# An antibody Fv against a bacterial HicB family protein

The target is a bacterial HicB family protein: MLEYKGYVGTVEPDEGAFIGRVVGLRDVITFEGETYREVEQAFRDSIDDYLAFCAERGEQPDRTFKGRIPLRLTPEVHRRAAARAEAEGLSLNQWIAKRIEAAVARP

The starting Fv, numbered sequentially along each chain: VH: EVQLVESGGGLVQPGGSLRLSCAASGFTISSVWMHWVRQAPGKGLEWVAKIKPNVRKTYYADSVKGRFTISADTSKNTAYLQMNSLRAEDTAVYYCSRARAFFRSSFPFYWGQGTLVTVSS VL: DIQMTQSPSSLSASVGDRVTITCRASQDIGNYLAWYQQKPGKAPKLLIYSADKLNSGVPSRFSGSRSGTDFTLTISSLQPEDFATYYCQQDYDEPQSTFGQGTKVEIK

Here is the predicted structure of the unmutated complex.
């Protein structure tokens, strides 16, 4: 995963090159390169050009992730998560956020 | 500020060769589609070639395939059009132009002022 | 190759007139159509991208629309500075791009 100016990009191989997209936006922002270094630079270049484009138009750039998601759990998972949150002295939301933070920090 | 400056135009005999340059400033050409578009005197626009340097993709109009080569030197932030086996119908003003980096489509949104190529005996 | 058929090739109009120019694509190109304005001795200027979106700094009297493979550029009230030649361009298929042949808008 790539990160630049608050935007996140994902990269995947494609026919001897790399292609990528900025995630979490309505606007479609893409980038590509033959090497990983080139695709990283293309990501930054696409974000910079997108921001310049928005500024030229007097428009706010599309917002990246705001930290809110709709979440649906089975009743059993919900009960077990709530019980664990209470045991740790956390709200259910805090407990879930902590678990997700740990999961995304793992190599 | 974005600038594109074409150079290398001039008078050349049929069968001759010429190399056009497009020096870019205010952005990095490595991640954008760069185009050459030409306009014969009193005629419409004709797309010639495009390049995206970071993926080494090049495409050409059928009228110039095998005779023209588009290239880029990212260290000089400059695109080139090598024109070989020139013909009278290649006489035109040649424009360099760039597209947005983030769109998949390659519409030129910024154009240089052009350089004149005259192919005449 | 995708061909763009632009009409009319020329037209005469007066200041204040509503002007329409059309391009027809030889196949479906989605919204991958741009409109350019060119004045004599000058480089083309992008007016409309993605069929109907105004480029930065372009007056709101310019608009674009699409119906299937037919694309229209409209100038709602022609101004003296709008006398120029107009081109459409498709860039739908990565290997190639094509321009329409142009429409010259002249003073009546």

All structures and binding effects here are computed rather than measured, and they may be mistaken.

## CDR-H3 against the target's helix and strand

The first mutant changes A to P at heavy-chain position 101, and is predicted to engage the target far less strongly than the starting design. Heavy-chain A101 rests against target D49, and its backbone hydrogen-bonds to both S46 and D49 on the target's helix. Proline has no amide hydrogen and restricts the backbone, so it probably disrupts this arrangement. The mutant has no reliable pose, and the starting design remains the current lead.

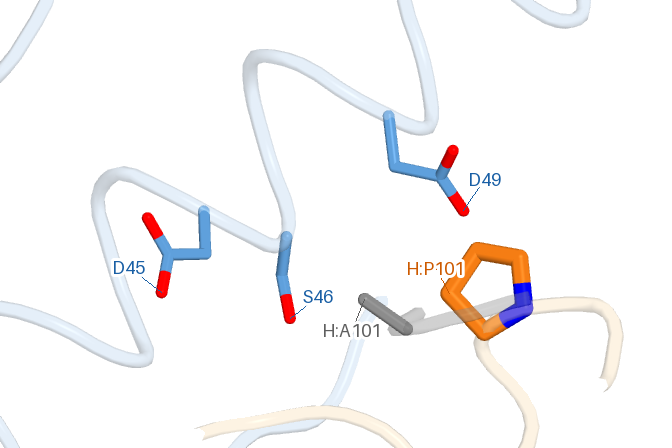
Heavy-chain A to P at position 101, laid onto the earlier design's pose, with the old side chain gray, the new one orange and target D45, S46 and D49 blue. These views use one predicted model apiece and draw its polar contacts as dashes; a bond that most other predictions lack is treated as absent in the text.

Changing F to L at heavy-chain position 102 seems to hurt predicted binding badly. The phenylalanine lies between the target's strand and helix, touching I29, S46, D49, Y50 and F53, while its backbone hydrogen-bonds to target T30. Leucine is hydrophobic too, but smaller and without a flat ring, and it likely cannot cover the same surface. No convincing complex emerges.

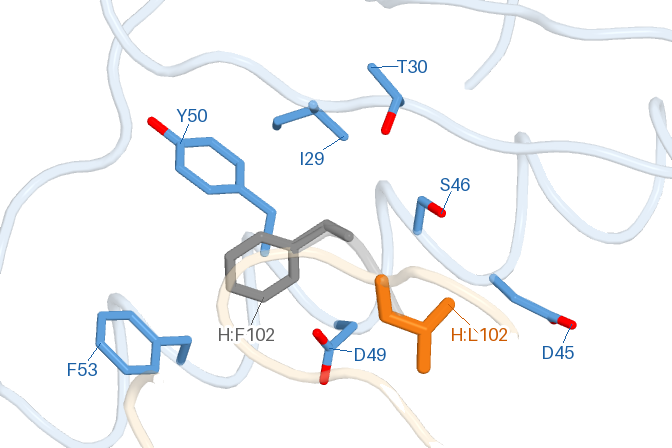
Heavy-chain F to L at position 102, among target I29, T30, S46, D49, Y50 and F53.

With F to V at heavy-chain position 102, the Fv is expected to bind far less tightly than the current lead. Valine is shorter still and branches next to the backbone, so it is unlikely to reach from target I29 across to Y50 and F53. Again the pose is uncertain, and phenylalanine stays.

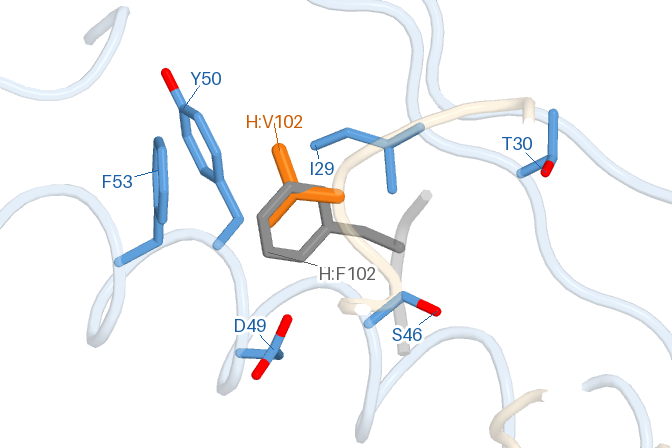
Heavy-chain F to V at position 102, with target I29, T30, S46, D49, Y50 and F53.

Next to the current lead, the mutant with F to D at heavy-chain position 103 is predicted to bind far worse. This phenylalanine only grazes target T30 and F53, so its contacts hardly explain such a loss, and the mutant gives no dependable pose to inspect. Aspartate may be costly because it brings a negative charge close to a hydrophobic patch on an already acidic surface.

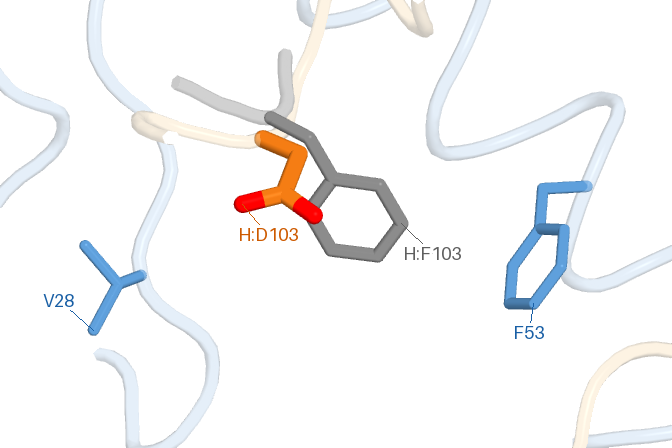
Heavy-chain F to D at position 103, near target V28 and F53.

## The light-chain framework beside target F53

The mutant with Y to H at light-chain position 49 engages the target far less strongly than the current lead in the prediction. Although it is a framework residue, this tyrosine leans on target F53 and hydrogen-bonds to target R57. Histidine's smaller, more polar ring is probably a poor substitute there. The Fv can no longer be placed with confidence, and the change is dropped.

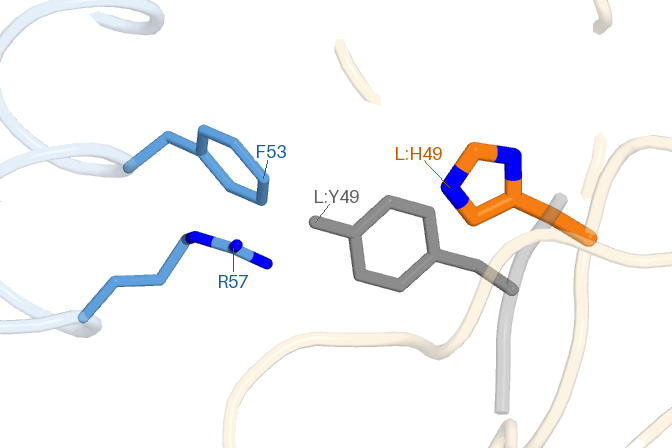
Light-chain Y to H at position 49, beside target F53 and R57.

## The flanking loops: CDR-H1, CDR-L2 and CDR-H2

Changing S to R at heavy-chain position 30 seems to help predicted binding greatly. The serine, in CDR-H1, scarcely reaches target D45, whereas arginine forms a salt bridge with it and lies along target Q41. Both length and charge appear to suit this acidic helix. Elsewhere, heavy-chain R100 gains a hydrogen bond to the backbone of target D49, while heavy-chain N54 loses its backbone bond to target E34 and light-chain S56 stops packing against target E56. This mutant becomes the current lead.

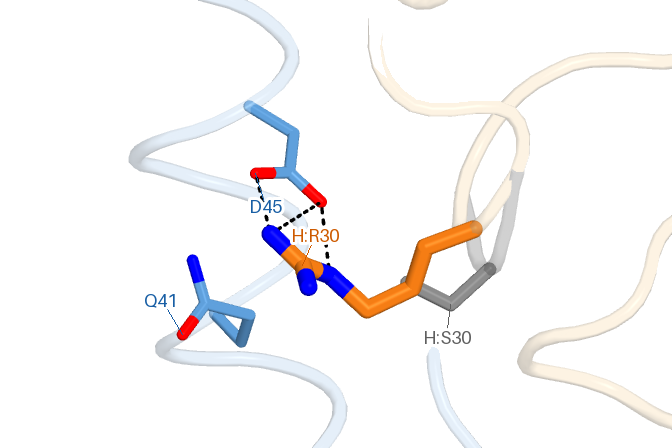
Heavy-chain S to R at position 30, with target Q41 and D45.

With N to G at light-chain position 55, the Fv is predicted to bind more tightly than the current lead. The contacts do not explain why. Either residue merely brushes target R57, and the mutant loses both the salt bridge from heavy-chain K57 to target E32 and the hydrogen bond from light-chain S56 to the backbone of target E56. Glycine may let CDR-L2 settle with less strain. It is carried forward alongside heavy-chain R30.

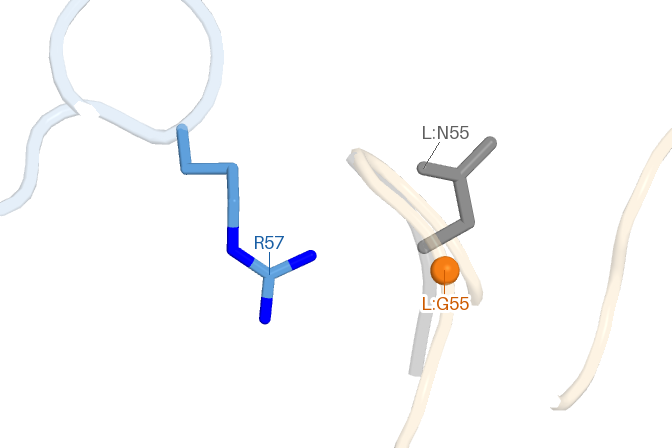
Light-chain N to G at position 55, next to target R57.

Compared with the current lead, the mutant with R to G at heavy-chain position 56 is expected to bind about equally well. This CDR-H2 arginine rests on target E34 and forms salt bridges with it and target E38, whereas glycine makes no lasting contact. Heavy-chain K57 regains its salt bridge with target E32, which may compensate. The current lead keeps its arginine.

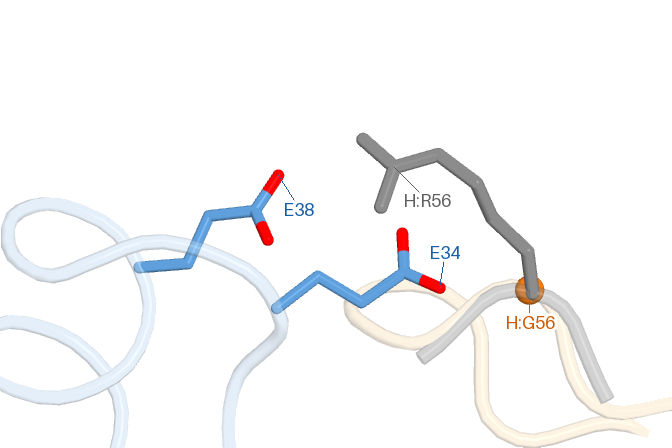
Heavy-chain R to G at position 56, with target E34 and E38.

## CDR-H3 and CDR-H1 along the helix

The mutant with F to M at heavy-chain position 102 is modelled as engaging the target far less strongly than the current lead. Methionine is long and flexible, yet it yields no trustworthy pose in place of the ring's packing against target I29, Y50 and F53. Taken with leucine and valine, this suggests that the site needs aromatic shape and bulk as well as hydrophobicity.

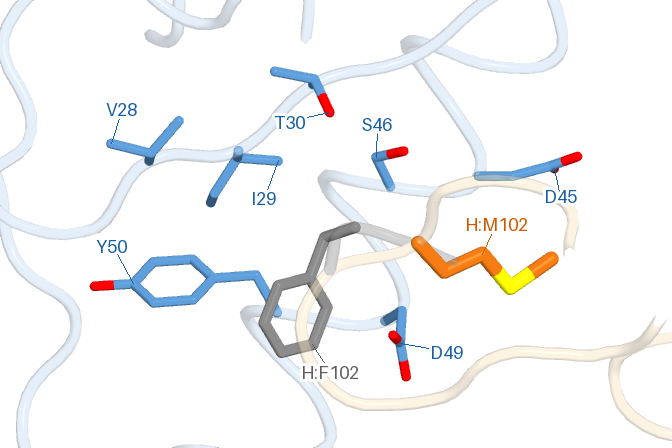
Heavy-chain F to M at position 102, among target I29, T30, S46, D49 and Y50.

Changing R back to S at heavy-chain position 30 seems to hurt predicted binding. The salt bridge to target D45 and the packing against target Q41 both go, leaving only a glancing contact with D45. The arginine therefore appears to matter with light-chain G55 present too, and it stays.

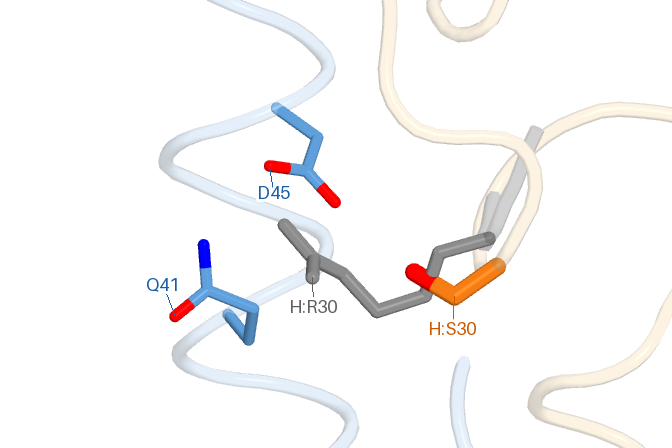
Heavy-chain R to S at position 30, beside target Q41 and D45.

With R to E at heavy-chain position 30, the Fv is predicted to bind far less tightly than the current lead. No reliable pose is found, but glutamate would put a negative charge where arginine pairs with target D45. Serine only gives up an attraction, while glutamate probably adds repulsion, which would account for the larger loss.

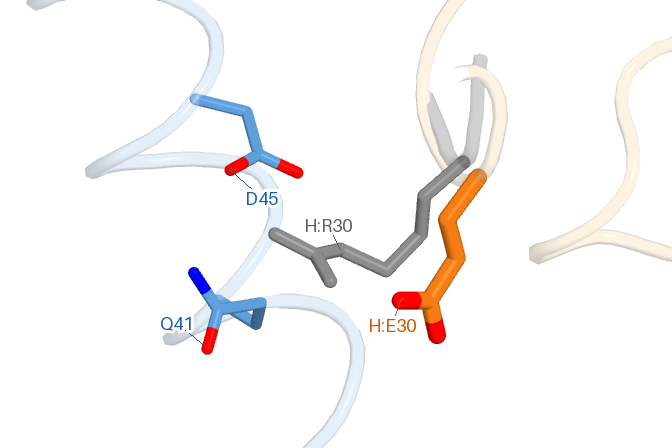
Heavy-chain R to E at position 30, laid onto the earlier design's pose, with target Q41 and D45.

Next to the current lead, the mutant with S to Q at heavy-chain position 31 has far worse computed binding. The serine sits against target D45 and hydrogen-bonds to it. Glutamine can also form hydrogen bonds, but it may be too long to fit so close to the helix. The complex becomes uncertain, and serine is retained.

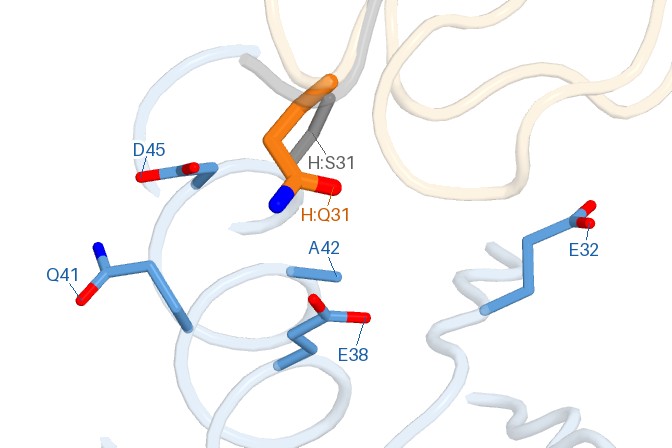
Heavy-chain S to Q at position 31, near target E38, Q41, A42 and D45.

## Both chains around target F53

The mutant with Y to N at light-chain position 49 is predicted to engage the target far less strongly than the current lead. Tyrosine covers part of target F53, but asparagine holds no steady contact. Heavy-chain F109 also comes away from target F53, heavy-chain Y110 loses its hydrogen bond to target E56, and light-chain L54 loses its backbone bond to target R57. The tyrosine, which is kept, appears to support neighbours on both chains.

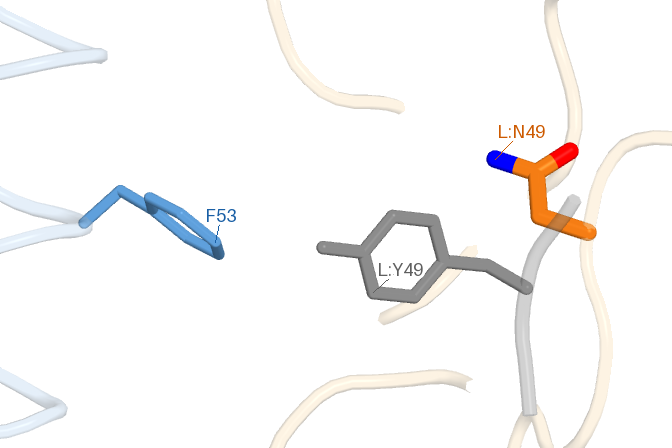
Light-chain Y to N at position 49, with target F53.

Changing F to M at heavy-chain position 103 seems to help predicted binding. In the current lead the phenylalanine only skims target T30, whereas methionine settles against target F53. Light-chain S56 also gains a hydrogen bond to target E56. A flexible, nonpolar side chain may fit this patch better than either a rigid ring or a charged aspartate. The change is carried forward.

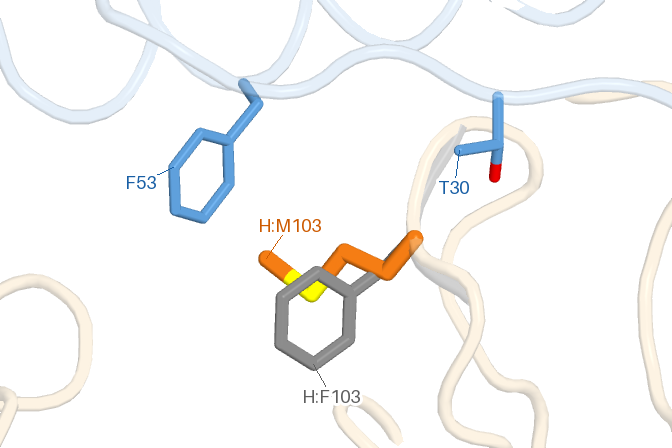
Heavy-chain F to M at position 103, with target T30 and F53.

Against this current lead, the mutant with Y to Q at light-chain position 49 is expected to bind worse. Glutamine does not maintain the tyrosine's contact with target F53. Heavy-chain F109 and Y110 again lose their respective contacts with target F53 and E56, and heavy-chain R100 loses its hydrogen bond to the backbone of target D49. Like histidine and asparagine, glutamine probably offers too little nonpolar surface, and tyrosine stays.

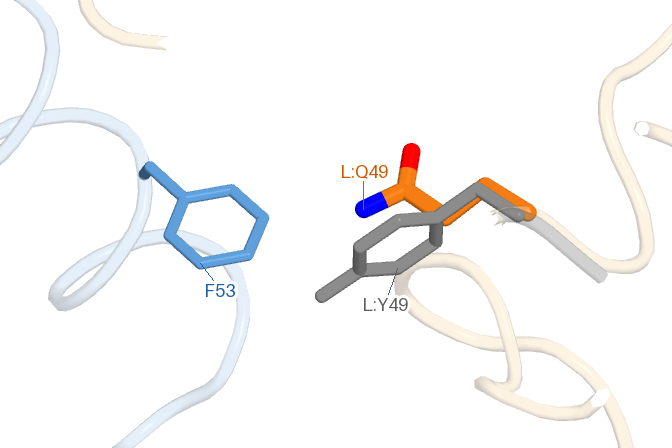
Light-chain Y to Q at position 49, beside target F53.

## The interface as a whole

The best design combines S to R at heavy-chain position 30, F to M at heavy-chain position 103 and N to G at light-chain position 55. It is predicted to bind far better than the starting Fv, with a confidently modelled interface.

Its sequence: VH: EVQLVESGGGLVQPGGSLRLSCAASGFTIRSVWMHWVRQAPGKGLEWVAKIKPNVRKTYYADSVKGRFTISADTSKNTAYLQMNSLRAEDTAVYYCSRARAFMRSSFPFYWGQGTLVTVSS VL: DIQMTQSPSSLSASVGDRVTITCRASQDIGNYLAWYQQKPGKAPKLLIYSADKLGSGVPSRFSGSRSGTDFTLTISSLQPEDFATYYCQQDYDEPQSTFGQGTKVEIK

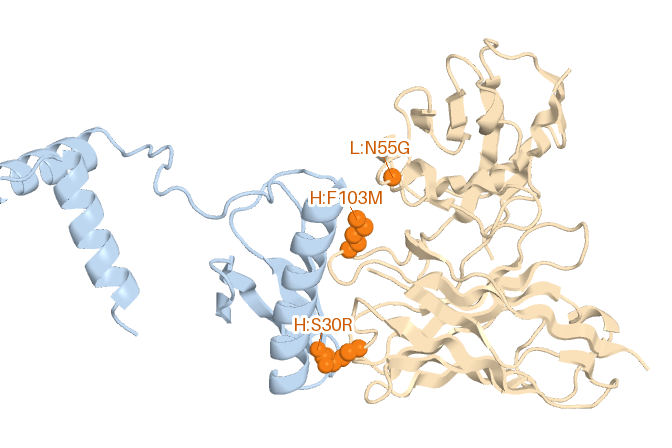
The whole final complex, with the target pale blue, the binder pale orange and the side chains that differ from the start as orange spheres.

The predictions favor a binder that covers the target's hydrophobic patch at I29, Y50 and F53 with closely fitting side chains. That means an aromatic ring at heavy-chain position 102, a flexible nonpolar residue at heavy-chain position 103 and tyrosine at light-chain position 49. Close to the helix, they favor keeping heavy-chain S31 small and the backbone of heavy-chain A101 free to hydrogen-bond. Glycine is preferred to asparagine at light-chain position 55, for no clear structural reason.

Around this core, they favor positive charge facing the acidic helix, most clearly heavy-chain R30 against target D45. Heavy-chain R98 and R100 also pair with target D49, though neither is tested here. Not every salt bridge is essential, since heavy-chain R56 can go at no evident predicted cost. The changes to avoid are acids at heavy-chain positions 30 and 103, glutamine at 31, proline at 101, aliphatic substitutes at 102, and smaller polar residues in place of light-chain Y49.